User: The target is an AA1-like domain-containing protein from Xylariales.

Target sequence: MFFKLLTLAAATTAATIPRDALVPSAEYIWQVTSWQAGLSHGNPEAPITAWYAFSISAAEFGDNSSHIPAFAARCTGDADGRPLSSNLSSCSFETTGSASESIVSARVLPNDEFSQAHIAVYYVLHSDDETKTTRNFTVTIVEDWARERPPHNFTVKPDEVEI

Starting minibinder: MFEELYEYARQYGEQFYSQFTEEEKEELEKILEKFLETGELEEILEKFYEFLKKLGIEGLSKIVITNMFWDLFYYFLYRKEQQ

Predicted structure:
């Protein structure tokens, strides 16, 4: 009986009618927690720099044929230059004992708009199963550098990409 | 001129300071007061690094950490002058 409300409410411009409102389902999403970021300058003659610190995690997803293990990682880094950007920096896995050779990393992407961070996060998954495949997931987090009071928590939806 | 430093402090130091809890602000104030008293930059930067580490902010370059410290210290001076 209640399922009919969701089909109409989701018809407007920003939302699709989610299939999971009618059946149990899940999307592959990443949780960002304890987001902290900012610009720093030090003195009027120093270059402007930026920094970020956040946790990012995902629940286990998929079935035997397309399994993605859970992960949790802490990402920190800094950036400089004009536009602000950085090289790739490895994130630290928070130990759960499951993701053996997989890597999470992040960088600040060059962006002309000084008010927002564009931080790419990459998850390279090396499957331990019989396929021995490598899968690549990425998202770009777009958030204001000057964020009011933590904790700031949100979700992002990664894309799987081909190398 | 202090007026330029206060505008600068408001832009960077205030924004960063506003991210802290009241307990974190209290700890930071102790570090800044000690620097005001002693002027021992290297010692204070070590305390500031440990403060950031407790917040889960580690692995940053020394240049960025030093910039963060000065932003907060100039904002701290601004706040004391407003009292």
């Amino acid at each position: 009986m209640f399922f009919k409300l969701l089909t109409l409410a989701a018809a407007t411009t920003a939302a699709t009618i989610p299939r999971d409102a009618l059946v149990p389902s899940a999307e592959y999403i990443w949780q960002v927690t304890s987001w902290q970021a900012g610009l720093s300058h030090g003195n009027p003659e120093a270059p402007i720099t930026a920094w970020y610190a956040f946790s990012i995690s995902a629940a286990e997803f998929g079935d035997n044929s397309s399994h993605i293990p859970a992960f949790a990682a802490r990402c920190t880094g800094d950036a400089d230059g004009r536009p602000l950007s950085s090289n790739l920096s490895s994130c630290s896995f928070e130990t759960t004992g499951s993701a053996s050779e997989s890597i999470v990393s992040a960088r600040v992407l060059p962006n002309d708009e000084f008010s927002q961070a564009h931080i790419a996060v990459y998850y390279v998954l090396h499957s331990d199963d019989e396929t021995k495949t490598t899968r690549n997931f990425t998202v770009t987090i777009v958030e204001d550098w000057a964020r009011e009071r933590p904790p700031h928590n949100f979700t992002v939806k990664p894309d799987e990409v081909e190398i | 001129m202090f007026e330029e430093l206060y505008e600068y402090a408001r832009q960077y130091g205030e924004q960063f300071y506003s991210q802290f809890t009241e307990e974190e602000k209290e700890e930071l104030e102790k570090i800044l007061e000690k620097f005001l008293e002693t002027g021992e930059l290297e010692e204070i930067l070590e305390k500031f690094y440990e403060f950031l580490k407790k917040l889960g902010i580690e692995g940053l370059s020394k240049i960025v950490i030093t910039n963060m410290f000065w932003d907060l210290f100039y904002y701290f001076l601004y706040r004391k002058e407003q009292q």

All structures and effects here come from comparing computed predictions, not from measurements.

Would the binder bind better or worse with phenylalanine in place of Leu5 and glycine in place of Asn67?

Reply: Worse, the predictions say. Phe5, in the binder's first helix, reaches beyond target Pro44 to His41 and Gly42. In the fourth helix, Gly67 makes a backbone hydrogen bond to target Ser40 but gives up asparagine's packing and its bond to target Thr49. That loss may outweigh the gains, and the starting design remains the incumbent.

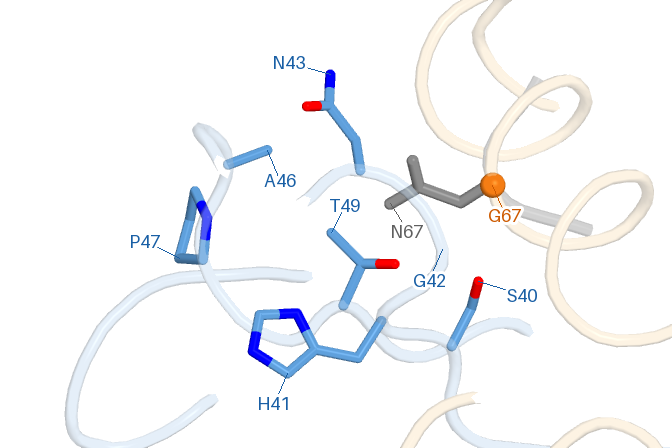
Glycine in place of Asn67 near target Ser40, His41 and Thr49, with the old side chain gray, the new residue orange and the target blue. These views use one predicted model apiece and draw its polar contacts as dashes; a bond that most other predictions lack is treated as absent in the text.

User: Does tryptophan in place of Leu60, with alanine in place of Asp71, bring a gain in affinity?

Reply: No, predicted affinity falls sharply, and the binder cannot be placed reliably. In the incumbent, loop residue Leu60 rests against target Trp51 and Gly77, while Asp71 hydrogen-bonds to the backbone of target His41 and Gly42. Tryptophan may be too bulky, and alanine cannot make those bonds.

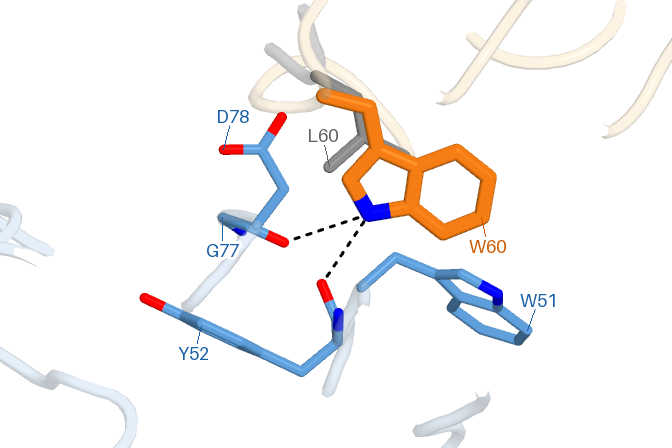
Tryptophan in place of Leu60, beside target Trp51, Gly77 and Asp78.

User: Would lysine in place of Glu58 and tyrosine in place of Val64 help or hurt the interaction?

Reply: Hurt badly, by the prediction, which finds no dependable binding arrangement. Glu58 holds target Thr76 through its backbone, as lysine could in principle. Val64 nestles against target Thr49, Trp51 and Asp78, where a large ring may not fit.

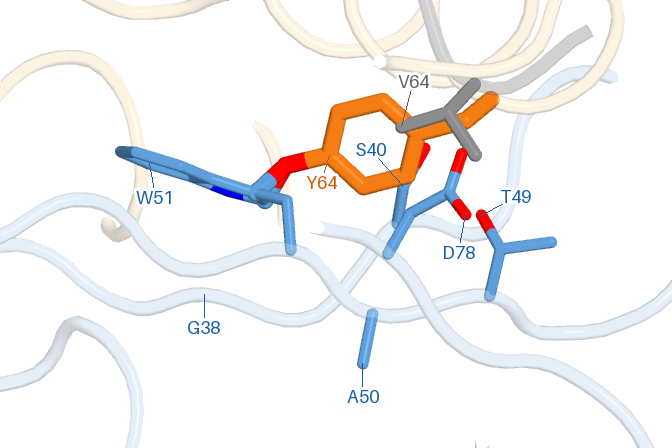
Tyrosine in place of Val64, near target Thr49, Trp51 and Asp78.

User: Would binding be better or worse with alanine in place of Ser61 and phenylalanine in place of Val64?

Reply: Much worse, as modelled, and again the pose is uncertain. Alanine removes the hydroxyl that bonds to target Asp78. A second setback with a ring at binder position 64 suggests crowding, though neither round tests it alone.

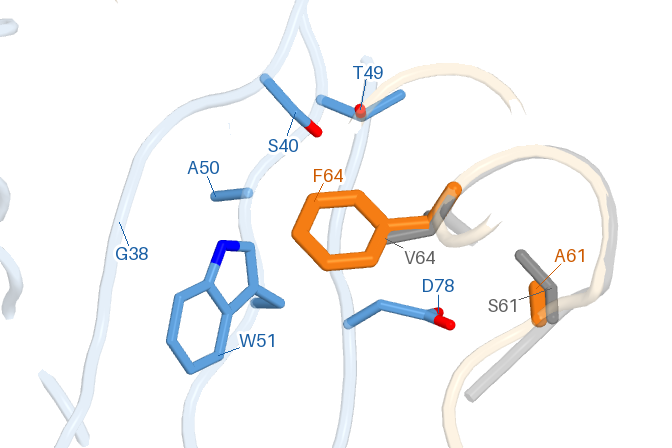
Phenylalanine in place of Val64 and alanine in place of Ser61, overlaid on the earlier pose near target Trp51 and Asp78.

User: Are glutamine in place of Ser61 and phenylalanine in place of Met68 a gain-of-affinity pair?

Reply: No, they reduce predicted affinity. Gln61 keeps the bonds to target Asp78, and Phe68 lies against target Trp51 as methionine does. Elsewhere some contacts form, while binder Tyr12 loses target Ser40 and binder Ile57 loses target Gln36. These mixed changes give no clear cause.

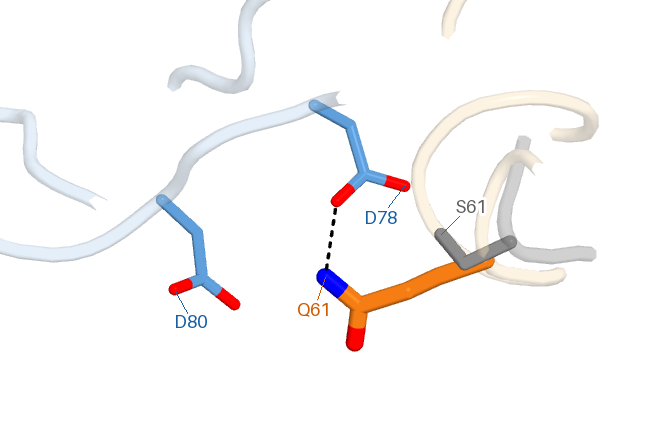
Glutamine in place of Ser61, beside target Asp78 and Asp80.

User: Would serine in place of Ala9 and lysine in place of Glu14 help or hurt?

Reply: Help, according to the predictions, and both enter the incumbent. Ala9 has no lasting contact, whereas serine's hydroxyl bonds to the backbone of target Gly42. Binder Met68 and Asp71 gain bonds to target Ser40, although Asn67 lets go of target Ser40 and Thr49. Neither residue at position 14 steadily touches the target, so serine is the likelier contributor, but it is not tested alone.

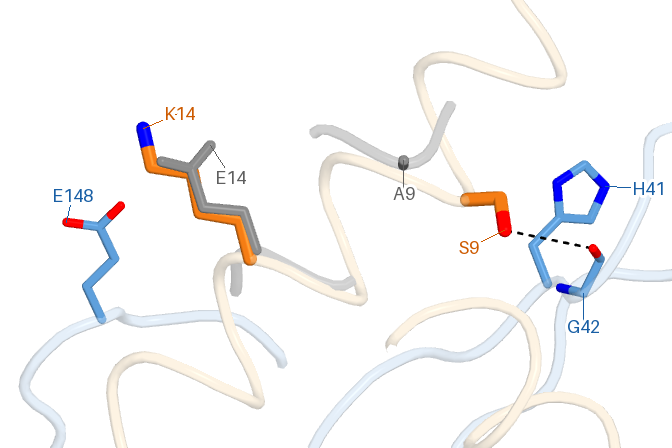
Serine in place of Ala9 and lysine in place of Glu14, with target His41, Gly42 and Glu148.

User: Would it bind better or worse with asparagine in place of Ser18 and glycine in place of Trp70?

Reply: Neither, predicted binding is similar, so the incumbent stays. Ser18 bonds to the backbone of target Glu148, which Asn18 only grazes. Gly70 loses most of tryptophan's contact with target Gly42, and binder Ser9 loses its bond there too. The large ring appears dispensable in this pairing.

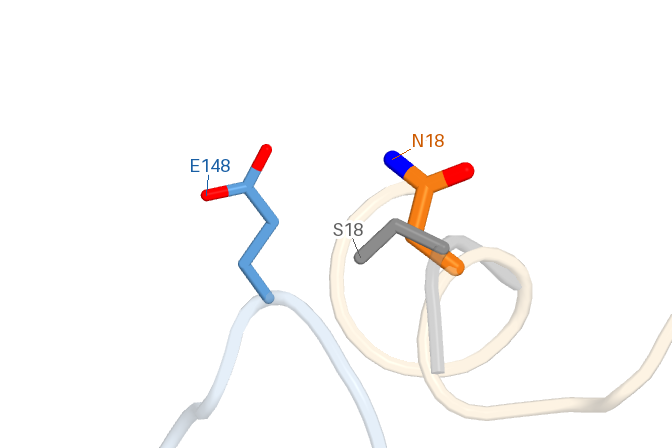
Asparagine in place of Ser18, beside target Glu148.

User: Does affinity rise with tyrosine in place of Phe16 and threonine in place of Ser61?

Reply: No, computed affinity drops steeply. Tyr16 still meets target Trp51 and adds hydrogen bonds to the backbone of target Leu39 and Ser40, while Thr61 retains the bonds to target Asp78. The contacts do not explain the drop, a reminder that extra hydrogen bonds guarantee nothing.

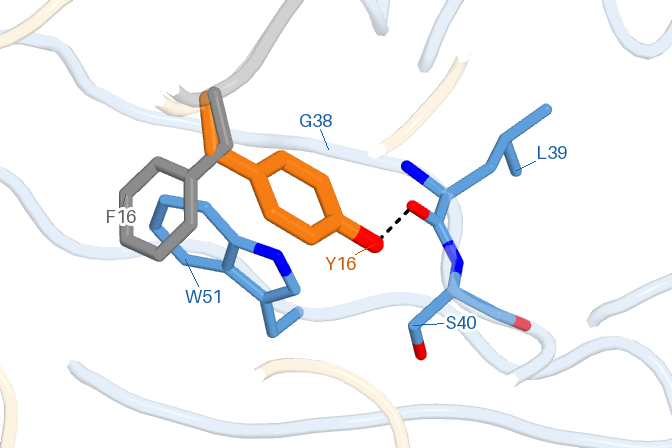
Tyrosine in place of Phe16, near target Leu39, Ser40 and Trp51.

User: Would leucine in place of Ser9 and glutamate in place of Asp71 help or hurt?

Reply: They are predicted to hurt greatly. Leu9 touches target Gly42 but cannot supply serine's hydrogen bond, while Glu71 keeps aspartate's contacts. Binder Tyr6 loses target Pro44, and binder Tyr12 loses target Ser40 and Ile48, so the longer side chains may be nudging the first helix away.

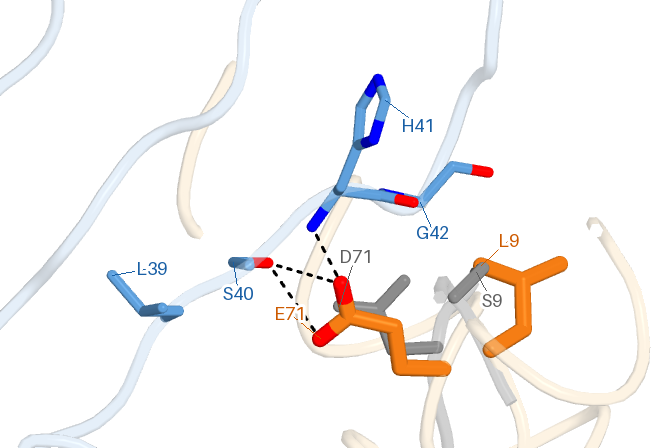
Glutamate in place of Asp71 and leucine in place of Ser9, near target Ser40, His41 and Gly42.

User: Is binding better or worse with isoleucine in place of Tyr12 and glutamine in place of Ile57?

Reply: Far worse in the prediction, with no trustworthy pose. Tyr12 covers target Leu39, Ser40, His41 and Ile48, and loop residue Ile57 sits against target Gln36 and Trp51. Shrinking one and making the other polar probably weakens packing in both patches.

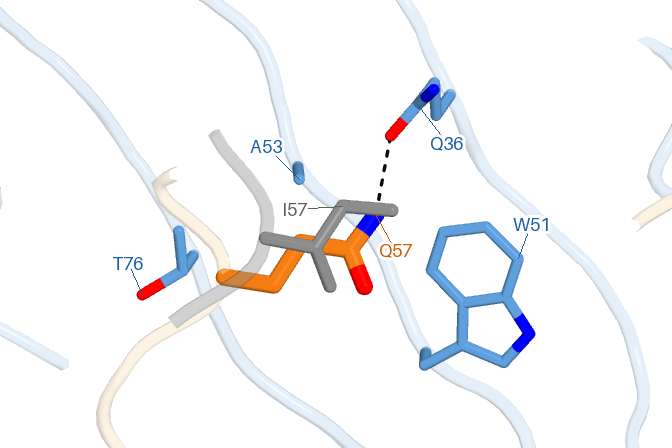
Glutamine in place of Ile57, near target Gln36, Trp51 and Ala53.

User: Is there an affinity gain from alanine in place of Gly56 and tyrosine in place of Met68?

Reply: No, a large loss is expected, and the binder's placement is unresolved. Gly56 bonds through its backbone to target Arg74, perhaps using a loop shape that suits glycine. Tyrosine may also fit against target Trp51 less easily than flexible methionine.

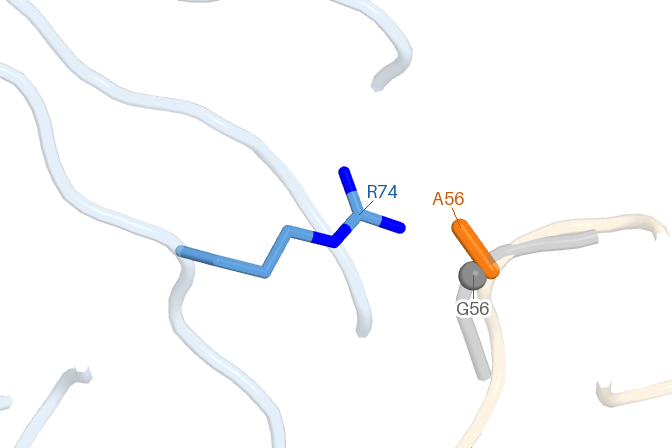
Alanine in place of Gly56, beside target Arg74.

User: Would lysine in place of Leu5 and threonine in place of Val64 help or hurt?

Reply: Help, as computed, and both are carried forward. Lys5 keeps leucine's contact with target Pro44. Threonine, about the size of valine, preserves the packing against target Thr49, Trp51 and Asp78 and adds a hydrogen bond to Asp78, which plausibly suits this partly polar site. Binder Asn67 also bonds to target Thr49 and the Pro47 backbone, though a few contacts disappear elsewhere.

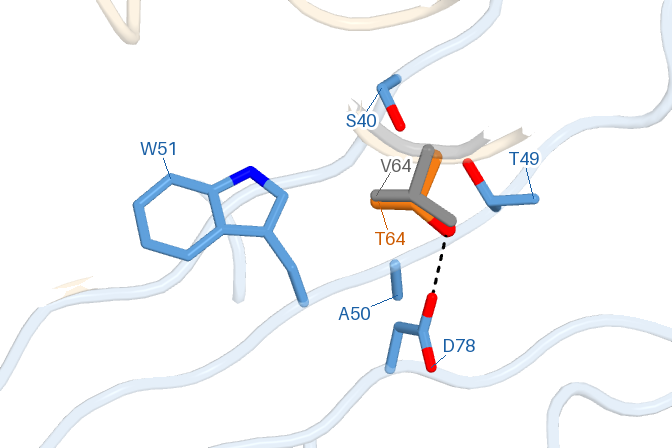
Threonine in place of Val64, near target Thr49, Trp51 and Asp78.

User: Would it bind better or worse with serine in place of Glu58 and histidine in place of Thr64?

Reply: Worse, going by the prediction. Ser58 retains the backbone bond to target Thr76. His64 still bonds to target Asp78 but trades target Trp51 for Asp80, and binder Asn67 loses its recently gained bonds. Once more, a ring seems ill suited to position 64.

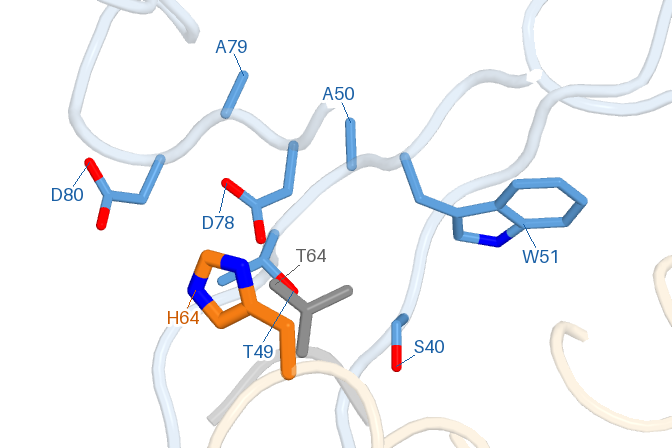
Histidine in place of Thr64, near target Trp51, Asp78 and Asp80.

User: Do lysine in place of Tyr6 and methionine in place of Gln19 improve affinity?

Reply: No, they lower modelled affinity. Tyr6 leans on target Asn43 and Pro44, whereas lysine finds no stable partner. Met19 touches target Gln36 and Pro150 but lacks the amide that bonds to the backbone of target Ala37 and Arg147. Either loss could matter.

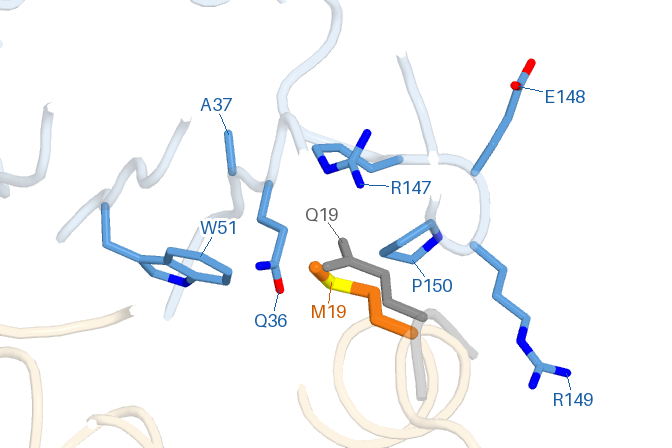
Methionine in place of Gln19, near target Gln36, Ala37, Arg147 and Pro150.

User: Would asparagine in place of Ser18 help or hurt alongside leucine in place of Ile63?

Reply: The pair is predicted to help, giving a new incumbent. Leu63 settles against target Pro47 and Thr49, which isoleucine only brushes. Asn18 bonds to target Glu148, replacing serine's bond to that residue's backbone, and binder Tyr74 gains a bond to target Asn43. Asn18 also appears in an earlier, neutral round, which hints at leucine's importance, but its partner and background differ there.

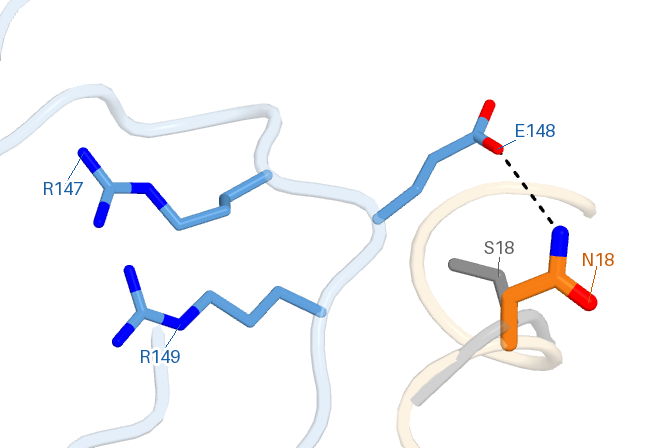
Asparagine in place of Ser18, near target Arg147, Glu148 and Arg149.

User: Is binding better or worse with alanine in place of Met68 and methionine in place of Tyr74?

Reply: Worse, as modelled. Alanine is too short to reach target Trp51, and Met74 loses tyrosine's bond to target Asn43. Binder Asp71 also stops packing against target His41, so the fourth helix seems to lose support in several places.

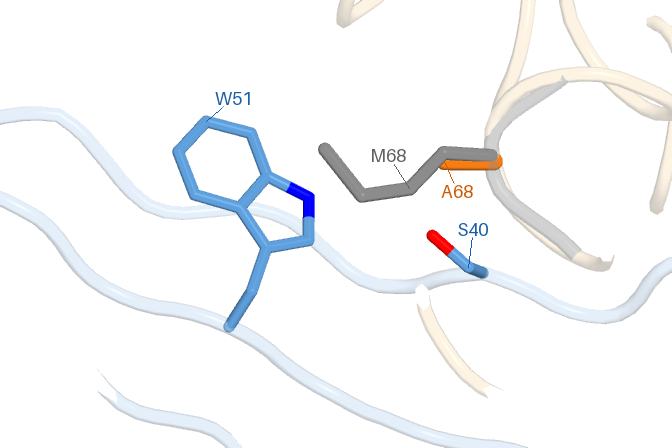
Alanine in place of Met68, near target Ser40 and Trp51.

User: Are phenylalanine in place of Tyr12 and alanine in place of Leu60 a gain-of-affinity pair?

Reply: No, expected affinity declines. Phe12 keeps tyrosine's contacts with target Leu39, Ser40 and His41. Ala60 still touches target Asp78 but no longer Trp51 or Gly77, the more visible loss. Bonds to target Gln36 and Asn43 also vanish, so the cause may be shared.

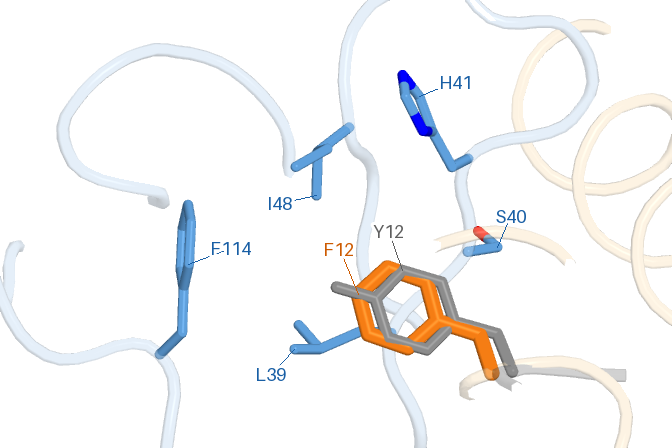
Phenylalanine in place of Tyr12, near target Leu39, Ser40 and His41.

User: Would alanine in place of Met68 and asparagine in place of Asp71 help or hurt?

Reply: Hurt severely, the predictions indicate. Ala68 again misses target Trp51. Asn71 keeps the bond to the target's His41 backbone but not to Gly42, and binder Asn67 and Tyr74 lose contacts with that loop. The fall exceeds that of the other Ala68 round, suggesting that aspartate's charged carboxylate matters.

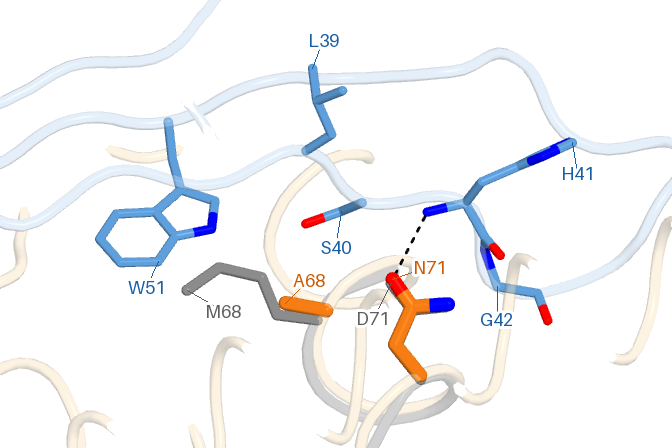
Asparagine in place of Asp71 and alanine in place of Met68, near target His41, Gly42 and Trp51.

User: Which design comes out best?

Reply: The incumbent carrying Lys5, Ser9, Lys14, Asn18, Leu63 and Thr64, which is predicted to bind far better than the start, with a confidently modelled interface.

Final sequence: MFEEKYEYSRQYGKQFYNQFTEEEKEELEKILEKFLETGELEEILEKFYEFLKKLGIEGLSKLTITNMFWDLFYYFLYRKEQQ

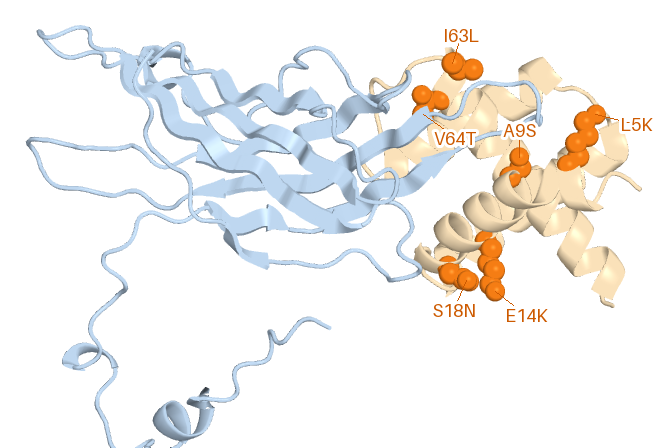
The final complex, with the target pale blue, the binder pale orange and side chains that differ from the start as orange spheres.

User: What does this target want from a binder?

Reply: The predictions favor hydrophobic cover for target Trp51, supplied by binder Phe16, Ile57, Leu60 and Met68. Beside it, the binder's loop backbone bonds to target Arg74, Thr76 and Asp78, and small hydroxyl side chains at binder positions 61 and 64 also engage Asp78. Leucine at 63 suits target Pro47 and Thr49.

Along target Leu39 to Pro44, they favor a binder with aspartate at 71, serine at 9, asparagine at 67 and tyrosines at 6, 12 and 74. Amides at binder positions 18 and 19 suit the target loop around Glu148.

Because substitutions come in pairs, these individual preferences are inferences. The predictions argue against rings at binder positions 64 and 68, much larger or smaller residues at 60, longer ones at 9 and 71, and removing side chains that cover target Trp51 or hydrogen-bond to the target's backbone.